# Substitutions in an antibody Fv against a Streptococcus ACT domain-containing protein

The target, a Streptococcus ACT domain-containing protein or one domain of it: MEKTTFFSSGQTVRHLVIDLPKDRKDEKLIRHILHQFCRDIELVSLKSGHSGEHLTLTYQIDLNSDDDDVLLTDELVKHIADIDISMTKLAKKKKNL

The starting antibody Fv: VH: QVQLVQSGAEVKKPGSSVKVSCKASGGSISNTRISWVRQAPGQGLEWMGWIIPSSGETNYAQKFQGRVIITADESSNTAYMELNSLKSEDTAVYYCAKEGRYRITPDGIIQPDGFAIWGQGTMVTVSS VL: DIVLTQTPLSLPVSLGDQASISCRSSQSLLHSDGNNRLHWYLQKPGQSPKLLIYKASNRASGVPDRFSGSGSGTDFTLKISRVEAEDLGVYFCSQSLNRYIITFGAGTKLELK

Co-folded model of the target and the binder:
Amino acid sequence: MEKTTFFSSGQTVRHLVIDLPKDRKDEKLIRHILHQFCRDIELVSLKSGHSGEHLTLTYQIDLNSDDDDVLLTDELVKHIADIDISMTKLAKKKKNL
Amino acid sequence: QVQLVQSGAEVKKPGSSVKVSCKASGGSISNTRISWVRQAPGQGLEWMGWIIPSSGETNYAQKFQGRVIITADESSNTAYMELNSLKSEDTAVYYCAKEGRYRITPDGIIQPDGFAIWGQGTMVTVSS
Amino acid sequence: DIVLTQTPLSLPVSLGDQASISCRSSQSLLHSDGNNRLHWYLQKPGQSPKLLIYKASNRASGVPDRFSGSGSGTDFTLKISRVEAEDLGVYFCSQSLNRYIITFGAGTKLELK
Repeated sequence: MEKTTFFSSGQTVRHLVIDLPKDRKDEKLIRHILHQFCRDIELVSLKSGHSGEHLTLTYQIDLNSDDDDVLLTDELVKHIADIDISMTKLAKKKKNL
Repeated sequence: QVQLVQSGAEVKKPGSSVKVSCKASGGSISNTRISWVRQAPGQGLEWMGWIIPSSGETNYAQKFQGRVIITADESSNTAYMELNSLKSEDTAVYYCAKEGRYRITPDGIIQPDGFAIWGQGTMVTVSS
Repeated sequence: DIVLTQTPLSLPVSLGDQASISCRSSQSLLHSDGNNRLHWYLQKPGQSPKLLIYKASNRASGVPDRFSGSGSGTDFTLKISRVEAEDLGVYFCSQSLNRYIITFGAGTKLELK
């Protein structure tokens, strides 16, 4: 079966943008942390910013729970120095909620 | 929630050095940039450099390269700025500052950029 | 280095006036994450600077809604819809485009006529 509610209910899907130093070793740690809170993770793009000094990582993720967005953010900030995070809701089409 | 408290005012002679401390409470500074910014009397703000305490990584404004040393001690949650070979033009208020915590909005989470948290400032006077 | 040019350098006002302060950057401050890395501070006499607006248009915690920031790329504006006595002081813009080098504008003094 699968679920008709799959690709999620829409409420747990996020567009996650991370700006971090050019050291790609952090990307593996980021993915490890994402796996703790997300049932689906897709790296959408990786862009080199400013003369190659920073990397911007864009993910589309599906959180295990709506409430995990703050917990995931706290964990990323706790373990990755100098990280800048923006996380927005991706699927907002709702009938007057 | 994080507060930054700096060491007291100092009077120094030309050619000497000064070391200003910036102690944080209410949260760890280990994984954040701690910047030092100075302001000469009647003048604007001048960024000097930053440190990331957990890695020890620093970056300095070119004007201060070779004269400023920024350090941190994670165990005491304190950052330091040392300025060497002082001149009368180094007379200024020296601030430490850091970025704030990310914000939760109805549309998601955004990291504030810019210095949301400042120390009270330390006056350093350099006179003969 | 990215140079920020503020105008005017002095802005005399009466209480209740609308005030508008400009900050122009020598290069675009639009970051690859979609945010403009331009921030505004107010420094009152004898005090540390206080963050008002971050990433061009976001009010910092506790900042009244009479403050608004706008602009993109190289041209940015801070507006105060109705100036109050507590708003007097020096306003600085600042940029953090790459977060490695920070620069400030020279400041705009908001003062009573």

The site spans a helix from D69 to H79, a loop through D82, a strand from D84 to K89, and nearby residues including D19, E53 and T56. Target residues have no prefix, while H: and L: mark the binder's heavy and light chains, each numbered sequentially. All structures and binding effects described here are computed predictions, not measurements.

1. How does H:Y102L/L:R99K compare with the starting design? It scores below the start, which remains the running best. H:Y102, in CDR-H3, lies against V70, T73 and D74 and hydrogen-bonds to D74. L:R99, in CDR-L3, forms salt bridges with D19 and D82 and a hydrogen bond to the D82 backbone. Leucine has no hydroxyl, and lysine keeps the charge but offers fewer hydrogen-bond donors. Either loss could matter, but the variant cannot be placed reliably on the target.

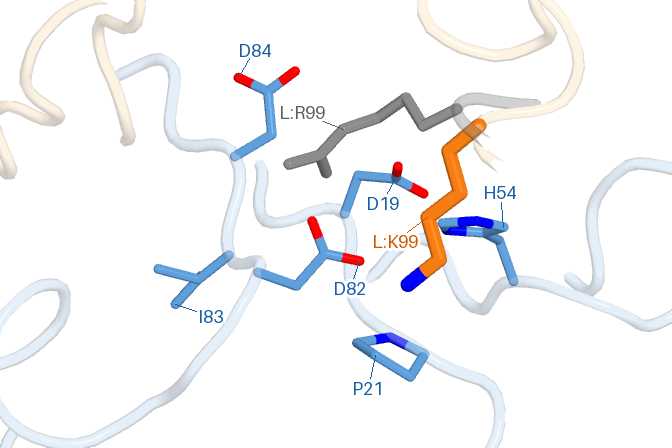
L:R99K is overlaid on the earlier pose near D19, D82 and D84, with the old side chain gray, the new one orange and target residues blue. Only one of the repeated predictions is pictured each time, with dashes for its possible hydrogen bonds; the discussion ignores those that don't recur across predictions.

2. What happens with H:N31T, in CDR-H1? The design scores below the running best. The asparagine hydrogen-bonds to the K78 backbone, rests against A81 and pairs its own backbone with that of D82. Threonine branches close to the main chain and may fit poorly at this helix end, though its contacts are uncertain.

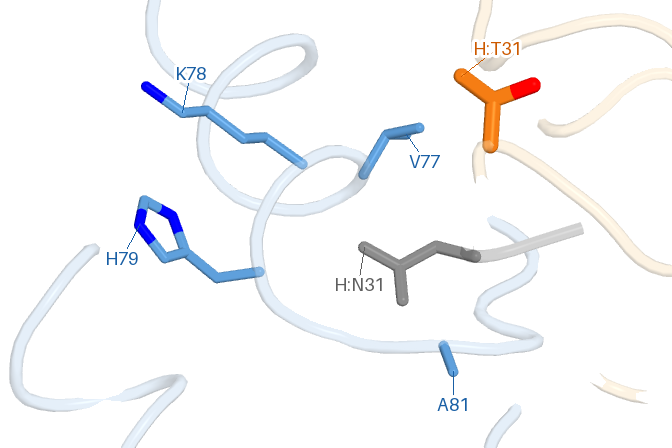
H:N31T is laid onto the earlier pose beside K78, H79 and A81.

3. Where does H:R101N/L:R99H land? It scores below the running best. H:R101, in CDR-H3, forms a salt bridge with D74, so both substitutions take a positive charge away from target aspartates. Asparagine is neutral and histidine mostly so, making lost charge pairing a plausible cause, although no dependable pose confirms it.

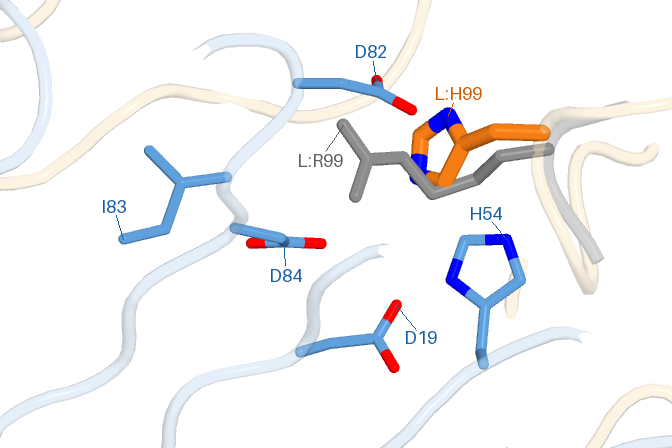
L:R99H is superimposed on the earlier pose near D19, D82 and D84.

4. What about L:L97D/L:R99H, both in CDR-L3? This pair also scores below the running best. L:L97 has no lasting contact with the target, and the variant's placement is unresolved. Adding a carboxylate while removing an arginine probably suits this acidic surface poorly, but the two effects cannot be separated.

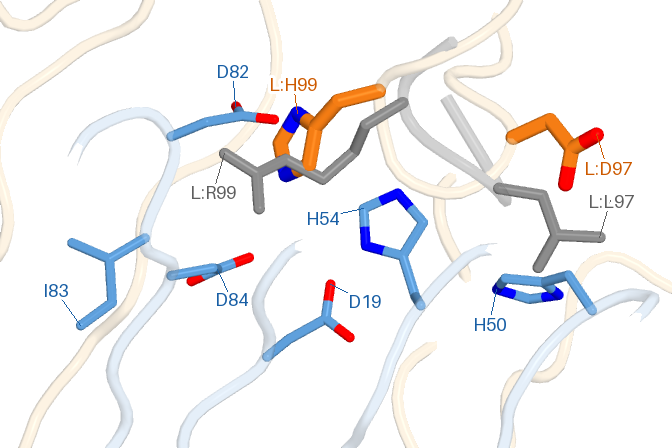
L:L97D/L:R99H appears on the earlier pose with D19, H50, H54 and D82.

5. How does H:Y102F/H:Q111A, within CDR-H3, fare? It scores below the running best. Phenylalanine keeps the ring of H:Y102 but lacks the hydroxyl for bonding to D74. H:Q111 leans on D84 and makes a backbone hydrogen bond with I85. Alanine could keep that bond but offers little surface for packing. With no trustworthy model of the complex, either substitution may be responsible.

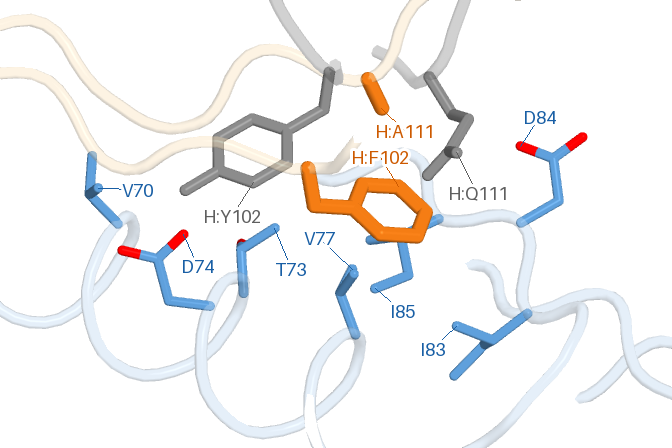
H:Y102F/H:Q111A is set on the earlier pose beside T73, D74, D84 and I85.

6. What does L:N98Q do? It probably scores below the running best. This CDR-L3 asparagine only grazes E53 and H54, and glutamine carries the same amide one carbon farther out. The new pose is uncertain, and the old contacts do not explain the result.

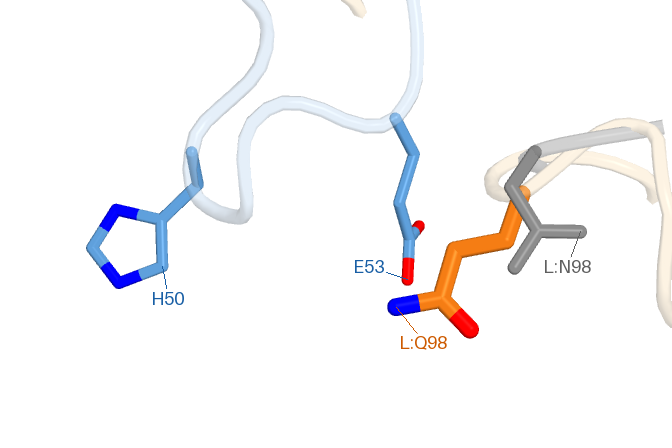
L:N98Q is shown with H50 and E53.

7. How does H:I109V/L:D33N compare? The combination scores below the running best. H:I109, in CDR-H3, nestles against D69, V70 and T73 while its backbone bonds to that of M87. L:D33, in CDR-L1, sits near the like-charged D84. Asparagine should ease that repulsion, whereas valine trims the packing surface, but the modelled complex is too uncertain to show either effect.

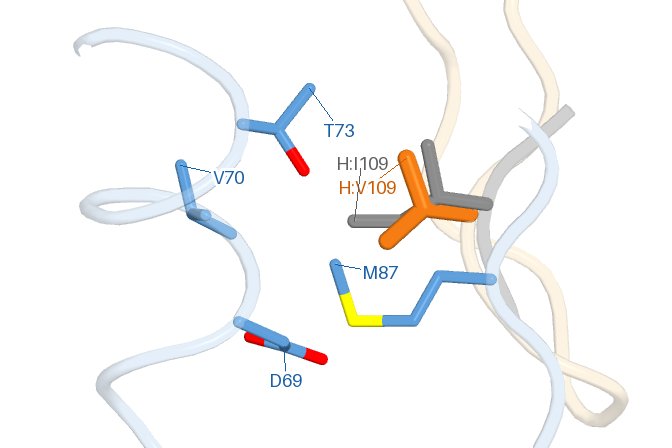
H:I109V is shown among D69, V70, T73 and M87.

8. What follows from H:Y102M/L:Y100F? It scores below the running best. Methionine gives up the ring and hydroxyl that H:Y102 presents to the helix. L:Y100, in CDR-L3, rests against E53 and loses only its hydroxyl. No reliable pose emerges. Each replacement of H:Y102 so far accompanies a drop, which suggests that tyrosine is useful there, but each comes with a second substitution.

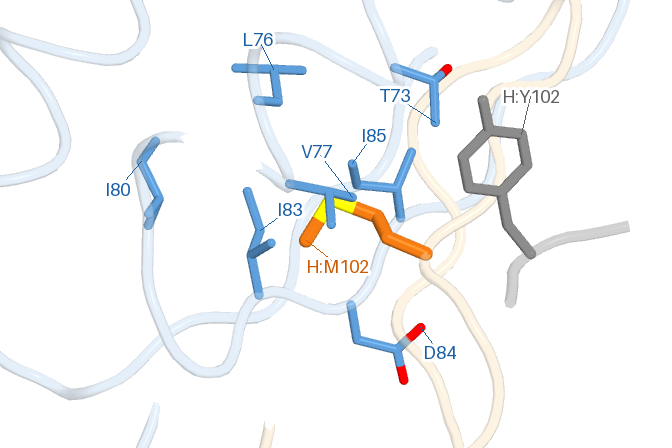
H:Y102M is overlaid on the earlier pose near T73, V77 and I85.

9. What does H:I109V do alone? It scores below the running best, which is still the starting design. Valine is just one carbon smaller, so the fit against D69, V70 and T73 may depend on isoleucine's extra reach. That is an inference from the old contacts, since the new ones cannot be assigned.

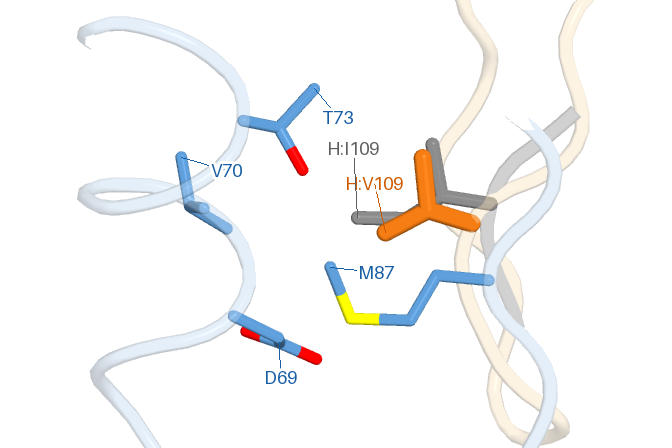
H:I109V appears beside D69, V70, T73 and M87.

10. How does H:E99R, in CDR-H3, turn out? It scores far above the running best and is carried forward. The glutamate has no stable target contact, whereas arginine forms a salt bridge with D84. Reversing the charge beside an acidic patch probably accounts for the gain in predicted binding. Elsewhere, H:P106 gains a backbone hydrogen bond to K89, H:I109 meets M87 and L:S32 meets K47. D84 loses its salt bridge with L:K55, but also its unfavorable closeness to H:D113.

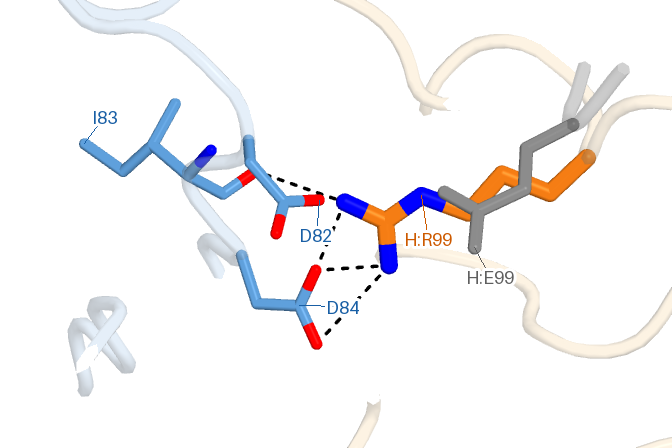
H:E99R is shown with D82, I83 and D84.

11. What happens when H:R99T changes that position again? The variant scores below the new running best. The salt bridge to D84 disappears, and threonine makes no lasting contact in its place. Among other shifts, L:D33 comes close to the like-charged D84. Since both glutamate and neutral threonine trail arginine, the benefit seems to involve more than removing a negative charge.

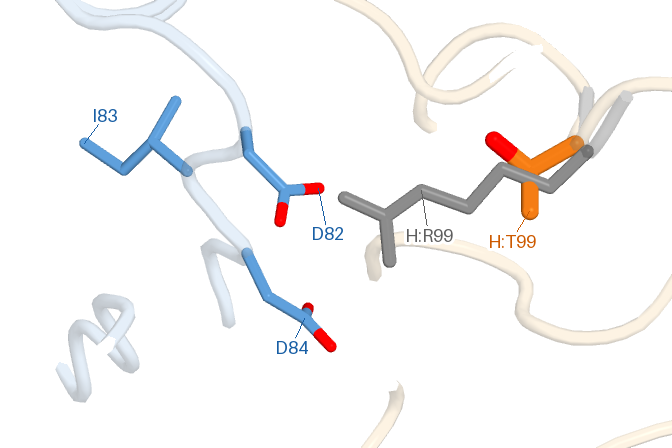
H:R99T is drawn beside D82, I83 and D84.

12. And what of L:R99N, on the light chain? It scores below the running best. Here the arginine forms salt bridges with D19, D82 and D84, bonds to the backbones of D19 and D82, and lies against D19 and L20. Asparagine merely brushes E53. The bridge from L:K55 to D84 returns, but apparently cannot replace a long, positive side chain reaching into the aspartate cluster.

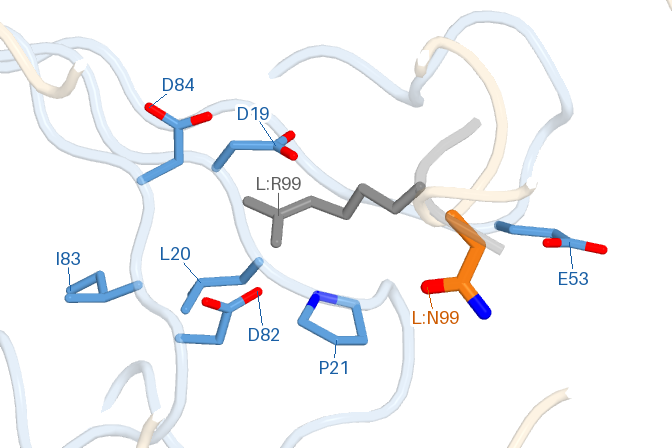
L:R99N is shown with D19, L20, E53, D82 and D84.

13. Where does H:N31K/H:Q111F land? It scores above the running best, and both substitutions are kept alongside H:E99R. Lysine gives up the hydrogen bond to the K78 backbone but lies along K78 and H79 as well as A81. Phenylalanine extends the packing at its position from D84 to T73, V77 and I85. The backbone bonds to D82 and I85 persist, while H:I109 loses its packing against M87, among other shifts. A ring lodged between helix and strand plausibly helps, as may the lysine, but neither is tested alone.

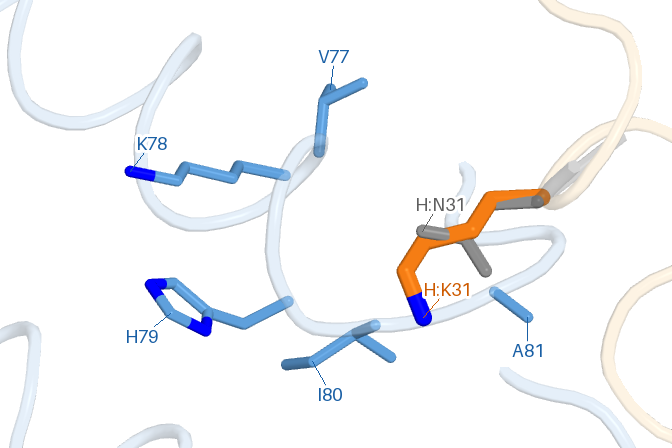
H:N31K is shown beside K78, H79 and A81.

14. What does L:N98S change? It scores about level with the running best and is not kept. Asparagine now rests against E53, while the smaller serine only skims E53 and H54. That packing therefore seems to contribute little.

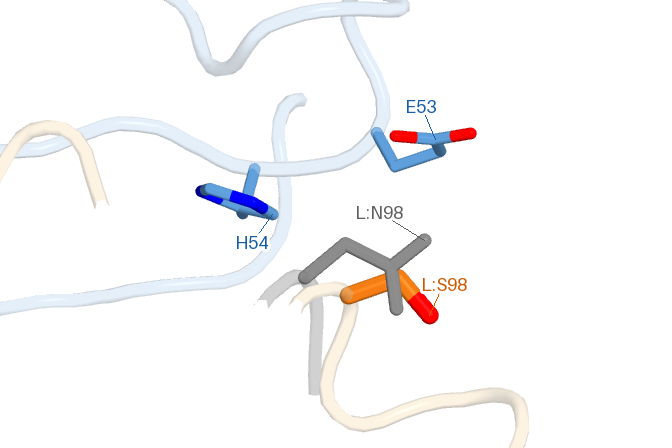
L:N98S is drawn with E53 and H54.

15. How does L:S32T/L:N98S fare? The pair scores roughly even with the running best, which stays in place. In CDR-L1, threonine preserves the hydrogen bond that L:S32 makes to T56, consistent with their shared hydroxyl. L:S98 trades packing against E53 for a backbone hydrogen bond to H54, with no evident net benefit for the pair.

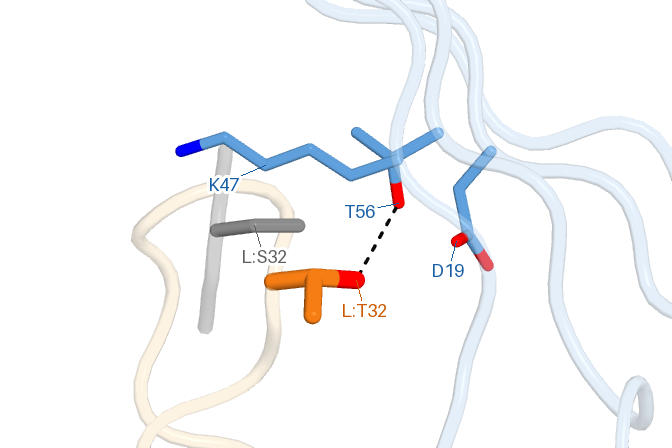
L:S32T is shown near D19, K47 and T56.

The overall best design carries H:N31K/H:E99R/H:Q111F. It scores far above the start, and its interface is predicted with moderate confidence.

Its sequence is: VH: QVQLVQSGAEVKKPGSSVKVSCKASGGSISKTRISWVRQAPGQGLEWMGWIIPSSGETNYAQKFQGRVIITADESSNTAYMELNSLKSEDTAVYYCAKRGRYRITPDGIIFPDGFAIWGQGTMVTVSS VL: DIVLTQTPLSLPVSLGDQASISCRSSQSLLHSDGNNRLHWYLQKPGQSPKLLIYKASNRASGVPDRFSGSGSGTDFTLKISRVEAEDLGVYFCSQSLNRYIITFGAGTKLELK

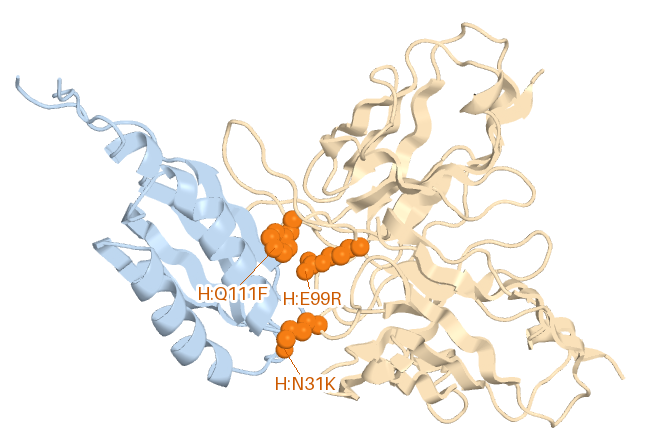
The whole final complex shows the target in pale blue and the binder in pale orange, with the side chains of H:N31K/H:E99R/H:Q111F as orange spheres.

Against this target, the predictions favor long, positive side chains facing D19, D82 and D84. The clearest evidence is for H:R99 and L:R99, each tested by single substitution. H:R33, L:R37 and L:K55 add modelled salt bridges to the same patch, and H:R101 pairs with D74.

Along the helix and neighboring strand, the predictions favor substantial nonpolar or aromatic side chains: H:I109 and, on evidence from paired substitutions only, H:Y102 and H:F111. Backbone hydrogen bonds from CDR-H3 to I85, M87 and K89 accompany this packing. At the helix end, H:K31 does well together with H:F111, whereas threonine there is disfavored. The positions of L:S32 and L:N98 tolerate the small polar replacements tried, though L:N98Q is probably unfavorable. The main things to avoid are shortening or neutralizing the arginines, placing negative charge near the aspartates, and trimming the side chains that cover the helix.